Substitutions in a nanobody against ribosomal protein eL18

The target, large ribosomal subunit protein eL18 from a Micrarchaeota archaeon: MKKSKFRGPENAELKALVAMLEKTARKSHSGVWATVAEFLQKPARVKKNKAVNLYKLEKIAKDGDTIVVPSVLLGVGELKKKITVAAFKASKSAREKLGKNLISVREMAEKNPEGKKVRIILG

The starting nanobody: QVQLVESGGGLVQVGGSLRLSCVVSGSISFLGLVGWYRQAPGKRREMVADIVSSGSTFYAGSVKGRFTISRDNAKKTSYLQMNNVKPEDTGVYYCRLINPSSYWGQGTQVTVSS

A model of the two together, with the target as the first chain:
């Protein structure tokens, strides 16, 4: 099957998120949200293959960083750095370990439509 | 590293058509927000059209209905189809990526003659 993954998201929630991010990117000239929207339109297997564990964030992040993980955030490792993370999907373990430091991609884009100082992290 | 090269510019008669291309090369995984801009002599560079990865487009009012922007994400290329051109369309046309950085091409001259 040579079916393109560029038909857009398969569920209504993902489709709505992509549309919101694209509108934000155009209105605010934000390359971050344009790029996140472009990635989210990839097939589910690509998003899964680019999953990010906490130990990777601990290794590369600095205190005060704001990070978006447009793929899947997994809970292997520890995260002691003081950072804010938005994830498209997160495992139960990742959600428990980050607590209030984990927010949705929609929430981050709404609060920071220009994407200022937001780092995109993929696995 | 990342290079945008416009092509397809030249001389075109009023009412005619021209197709511009922008090829992106280098270490880049995503195009982001892709746009075309133009600059006429003595004027500021202005947005003509843009397109996001889903294919949703926006056009400046002066070109709406006459110009069509498109993109081919696999080939990392954007196109601007210019139809029914007018003298005011004369200028240097630039492609731009916003990803999260901003990249510009070198520009291609379009001259509309009667």
């Amino acid at each position: 099957m040579k079916k393109s993954k560029f038909r857009g998201p398969e569920n209504a929630e993902l489709k709505a998120l992509v549309a919101m991010l694209e509108k934000t990117a155009r209105k605010s000239h934000s390359g971050v949200w344009a790029t996140v929207a472009e990635f989210l339109q990839k097939p589910a297997r690509v998003k899964k293959n680019k999953a990010v564990n906490l130990y990777k964030l601990e290794k590369i992040a600095k205190d005060g960083d704001t990070i978006v993980v447009p793929s899947v955030l997994l809970g292997v490792g520890e995260l002691k750095k003081k950072i804010t993370v938005a994830a498209f999907k997160a495992s139960k373990s990742a959600r428990e370990k980050l607590g209030k430091n984990l927010i949705s991609v929609r929430e981050m884009a709404e609060k920071n439509p220009e994407g200022k100082k937001v780092r995109i992290i993929l696995g | 590293q990342v290079q945008l090269v416009e092509s397809g510019g030249g001389l075109v008669q009023v009412g005619g058509s021209l197709r511009l291309s922008c090829v992106v090369s280098g270490s880049i995984s995503f195009l982001g927000l892709v746009g075309w801009y133009r600059q006429a002599p003595g004027k500021r560079r202005e947005m003509v059209a843009d397109i996001v990865s889903s294919g949703s487009t926006f056009y400046a009012g002066s070109v709406k209905g006459r110009f069509t922007i498109s993109r081919d994400n696999a080939k990392k290329t954007s196109y601007l189809q210019m139809n029914n051109v007018k003298p005011e369309d004369t200028g240097v046309y630039y492609c731009r990526l916003i990803n999260p950085s901003s990249y510009w091409g070198q520009g291609t001259q379009v001259t509309v003659s009667s």

The site was mainly helical, running from target E22 to K42, with I120 on a nearby strand. It offered charged side chains (E22, R26, E38) and nonpolar surface (G31, V32, F39). All structures and effects on binding were computed, not measured. Numbering is sequential along each chain, not by an antibody scheme. Each step altered the parent, meaning the best design so far, and was compared with it.

1. L33W in CDR1 was paired with T57H in CDR2. L33 had grazed target A25, R26, H29 and A34, and T57 had grazed R26. The predicted verdict on binding was strongly unfavorable. No reliable pose emerged. The two rings may have crowded the interface, but their effects could not be separated.

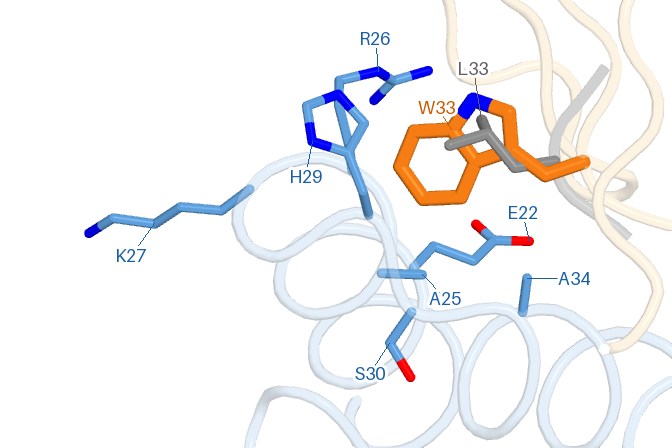
L33W on the parent's pose near target A25, R26, H29 and A34, with the old side chain gray, the new one orange and target residues blue. Throughout, dashed lines are the polar contacts of just the one model drawn; the description keeps to bonds found in a majority of the models.

2. P100D replaced a CDR3 proline that rested on target G31 and V32. The model expected greatly diminished binding and could not place the binder with confidence. Aspartate probably brought a charge to nonpolar surface while removing proline's restraint on the loop.

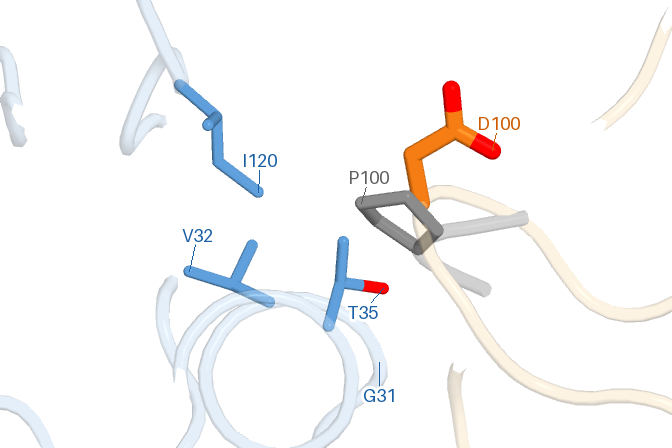
P100D on the parent's pose near target G31, V32 and I120.

3. S54H changed a CDR2 serine that hydrogen-bonded to target E22 through both backbone and side chain. This binder was predicted to engage far less tightly than the parent. Its pose was uncertain, perhaps because a ring could not reproduce the short hydroxyl's bonding geometry.

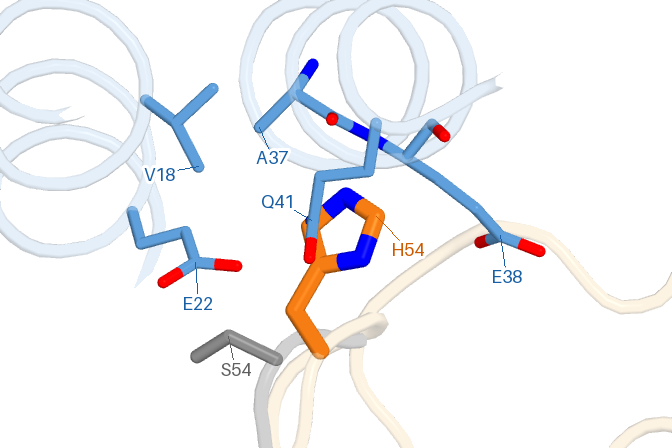
S54H on the parent's pose near target E22 and Q41.

4. L31N came with P100A. The backbone of L31, in CDR1, had hydrogen-bonded to target E38, and P100 had lain against G31 and V32. The computed outcome was likely much looser binding. No dependable pose was found, and either substitution might have unsettled its loop.

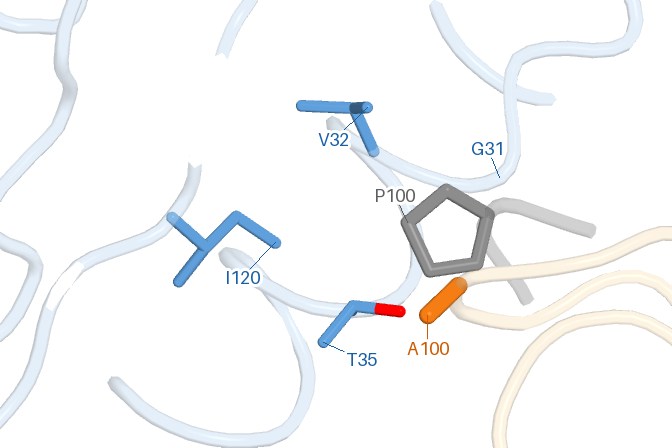
P100A near target G31, V32 and I120.

5. N99E and P100T altered CDR3, where N99 had brushed target G31 and T35 and P100 had covered G31 and V32. For this pair, the prediction was sharply unfavorable. The binder had no convincing placement. The added charge, the lost proline or both could have been responsible.

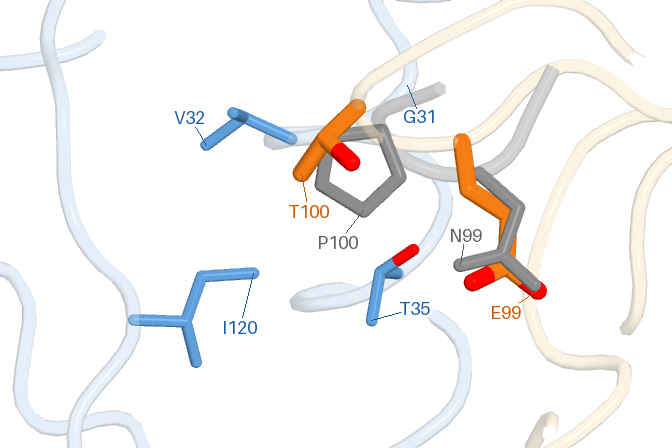
N99E and P100T on the parent's pose near target G31, V32 and T35.

6. I98P replaced a CDR3 isoleucine lying against target H29 and G31. The model expected essentially unaltered binding, and the parent was retained. P98 kept only H29, and P100 lost its packing on G31 and V32. These contacts were apparently dispensable here, suggesting that P100 might also matter for loop shape.

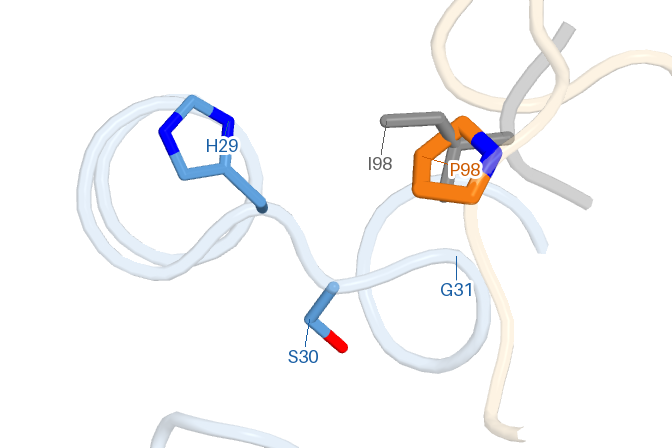
I98P near target H29, S30 and G31.

7. L31F enlarged a residue whose backbone bonded to target E38. The variant was predicted to hold the target much less tightly. That bond survived, but framework R71 lost its salt bridge to E38. The ring may have disturbed the arrangement around this glutamate.

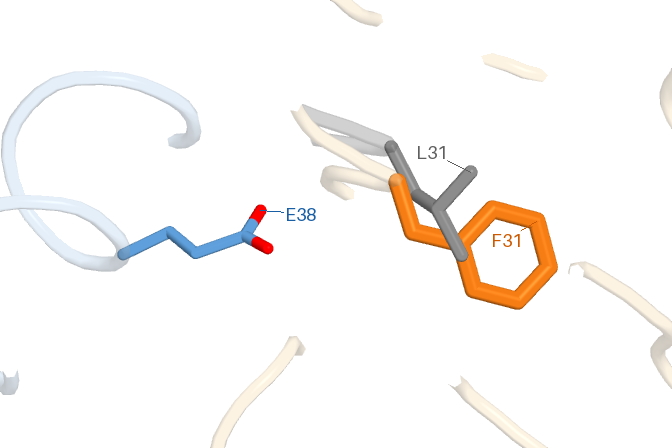
L31F near target E38.

8. D50Y removed a CDR2 aspartate that packed against target R26 and formed a salt bridge with it. Modelled binding came out far looser, without a trustworthy pose. Tyrosine could not supply the negative charge and may also have been too bulky.

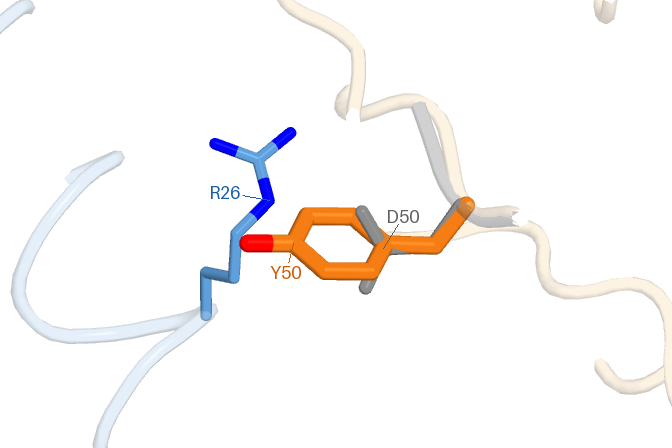
D50Y on the parent's pose near target R26.

9. S54Y again replaced the serine bonded to target E22. The predicted verdict was unfavorable. The binder adopted a different pose, with Y54 against target K15 and V18. As with histidine, a ring seemed a poor substitute for serine's compact hydrogen bonding.

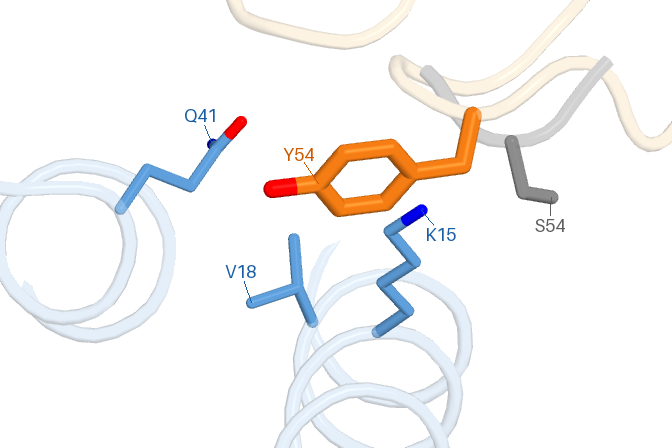
S54Y near target K15, V18 and Q41, with the parent laid onto the new pose.

10. L31V shortened the leucine whose backbone bonded to target E38. The model expected severely diminished binding and gave no reliable pose. Since both larger and smaller hydrophobic residues fared badly, leucine's particular shape probably helped position CDR1.

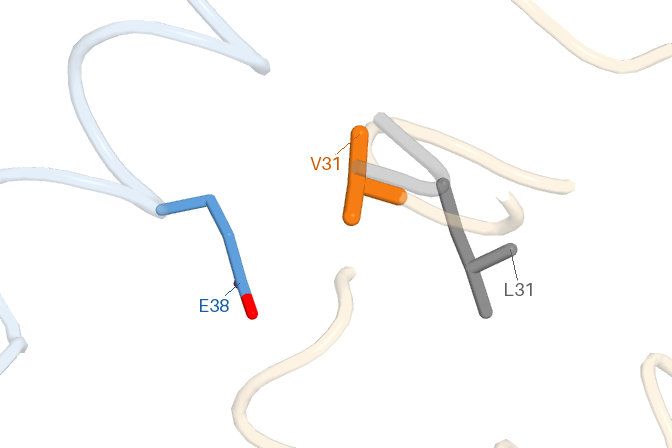
L31V near target E38.

11. I98M put a flexible, unbranched side chain where isoleucine had touched target H29 and G31. This binder was predicted to engage more tightly and became the parent. M98 kept both contacts and added S30. Binder P100 reached target I120, while S56 and the T57 backbone gained hydrogen bonds to R26, which F58 stopped packing against. The benefit may have come from this broader resettling.

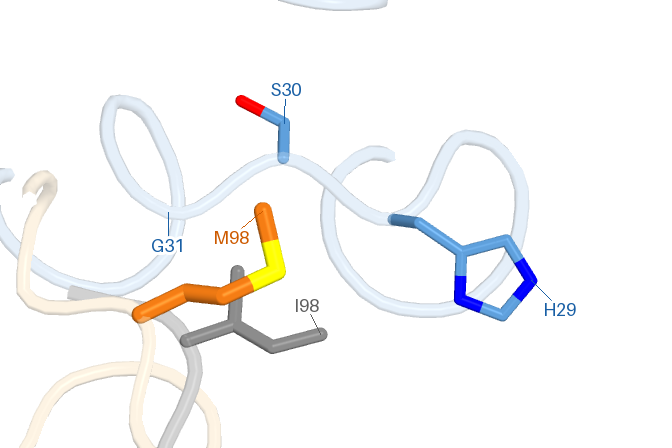
I98M near target H29, S30 and G31.

12. L31R was combined with D50G. L31 had bonded to target E38 through its backbone, while D50 by now only skimmed R26 and H29. The computed result was likely far looser binding, with no secure pose. Losing leucine would fit steps 7 and 10, although glycine's flexibility could have contributed.

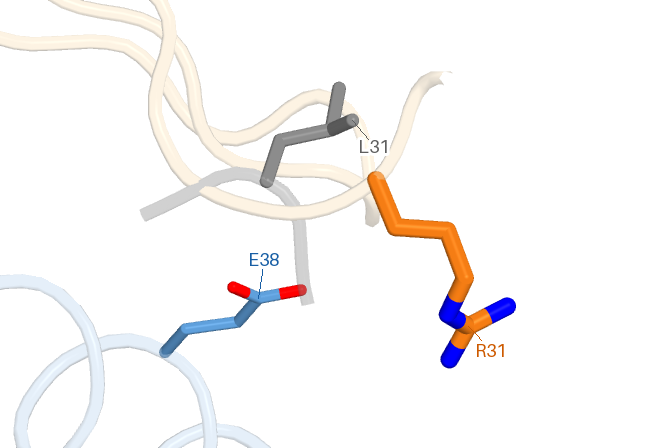
L31R near target E38.

13. M98S shortened the methionine lying along target H29, S30 and G31. The predicted verdict was neutral, and M98 stayed. Serine hydrogen-bonded to the G31 backbone, which may have offset the lost packing.

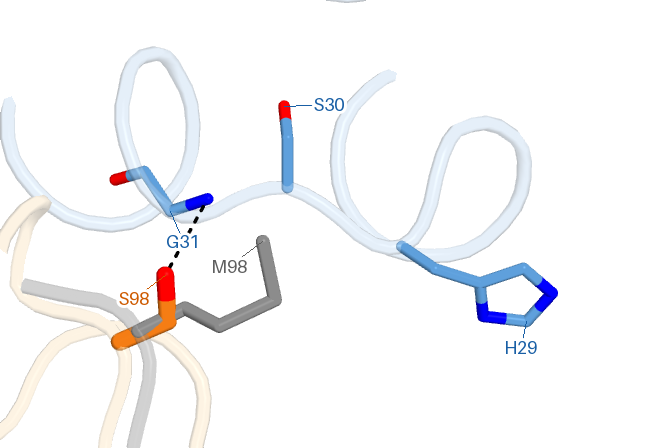
M98S near target H29, S30 and G31.

14. F30L changed a CDR1 phenylalanine that contacted target T35, E38, F39, K42 and L122. The model expected improved binding, and the substitution was carried forward. L30 retained only T35, E38 and F39, and the T57 backbone bond to R26 disappeared. Fewer contacts did not explain the gain, though leucine may have fitted the helix more comfortably.

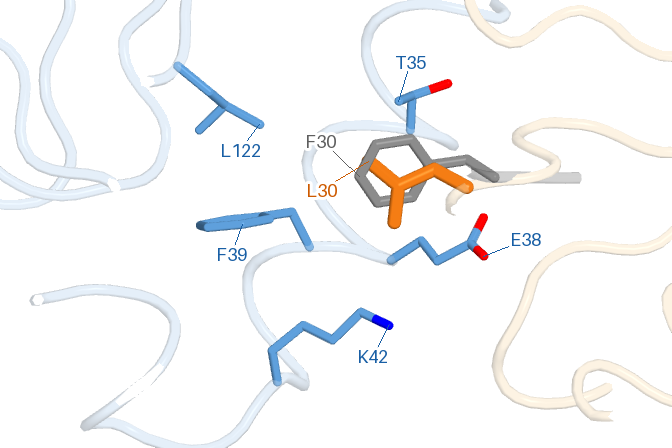
F30L near target T35, E38, F39, K42 and L122.

15. L30N placed an amide of similar size where leucine met target T35, E38 and F39. The variant was predicted to bind far less tightly than the parent. N30 kept only E38, suggesting that this patch needed a hydrophobic partner.

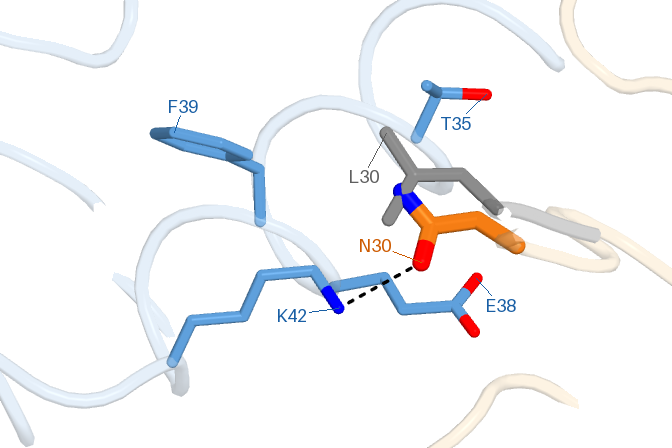
L30N near target T35, E38 and F39.

16. S53N and F58I were made together in CDR2. S53 had hydrogen-bonded to target E22 and Q41 and touched E38, while F58 had no consistent contact. Modelled binding was likely tighter, and both entered the parent. N53 bonded to E22 through its backbone, kept E38, and both packed against and bonded to Q41. I58 settled against R26. Either new packing contact might have helped, and neither substitution was tested alone.

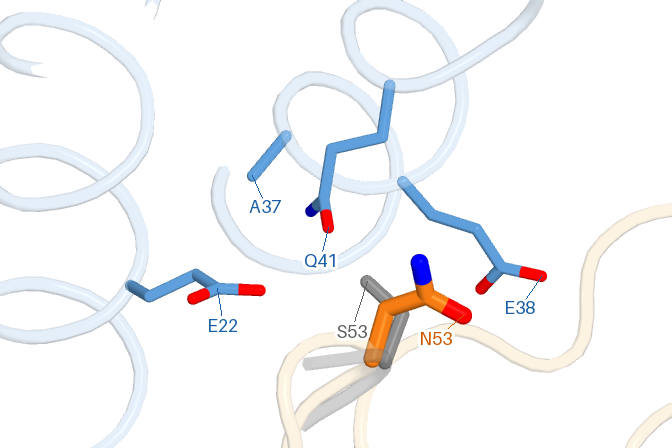
S53N near target E22, E38 and Q41.

17. M98S was tried in the new parent, where methionine packed only against target G31. The prediction was again neutral, and M98 remained. S98 merely brushed G31 and T35, so direct packing from this position seemed to contribute little.

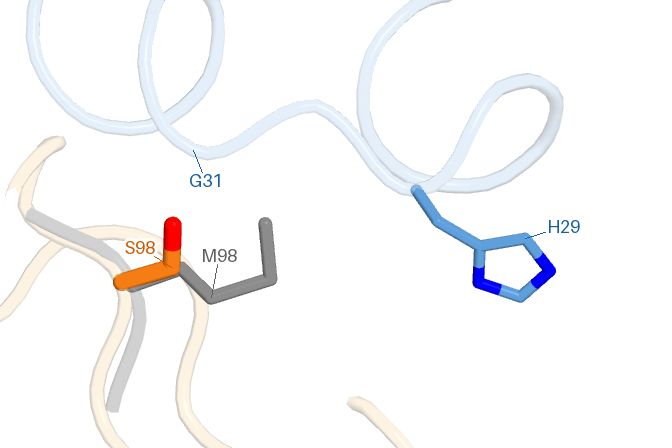
M98S near target H29 and G31.

18. V52N replaced a CDR2 valine that lay against target E22 and R26. The model expected greatly diminished binding and found no credible pose. Valine had probably covered the hydrocarbon portions of these charged side chains, a role poorly suited to an amide.

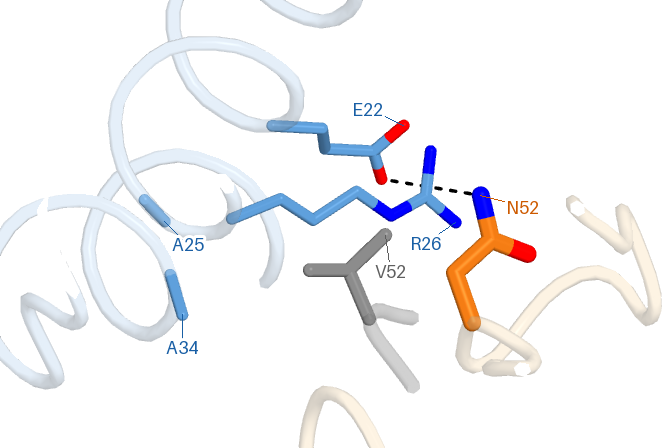
V52N near target E22 and R26.

The best design came from step 16 and carried F30L, S53N, F58I and I98M. It had a confidently modelled interface and far better predicted binding than the start.

Its sequence: QVQLVESGGGLVQVGGSLRLSCVVSGSISLLGLVGWYRQAPGKRREMVADIVNSGSTIYAGSVKGRFTISRDNAKKTSYLQMNNVKPEDTGVYYCRLMNPSSYWGQGTQVTVSS

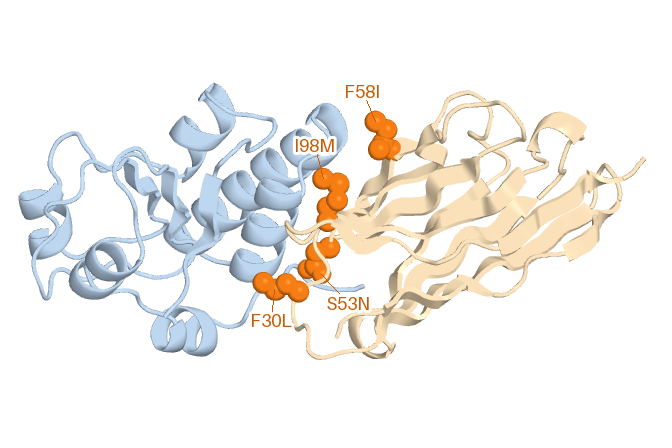
The final complex, with the target pale blue, the binder pale orange and the side chains that differ from the start as orange spheres.

Against this target, the predictions favored hydrophobic packing beside precise hydrogen bonds. Target T35, E38 and F39 were best met by leucine at binder position 30. E38 also engaged the backbones of binder L31 and G32 and the positive charge of R71, and no tested replacement matched leucine at 31. Around target E22, R26 and Q41, the favored arrangement was nonpolar valine at 52, a small hydroxyl at 54, and asparagine at 53 paired with isoleucine at 58. Binder D50, finally hydrogen-bonded to target H29, and P100, against V32 and I120, appeared worth keeping. Position 98 was more permissive, with methionine preferred to isoleucine but serine doing about as well as methionine.

The predictions argued against asparagine at 30 or 52, aromatic rings at 31, 50 or 54, and aspartate at 100. They also cautioned against judging a side chain by how much of the target it touched.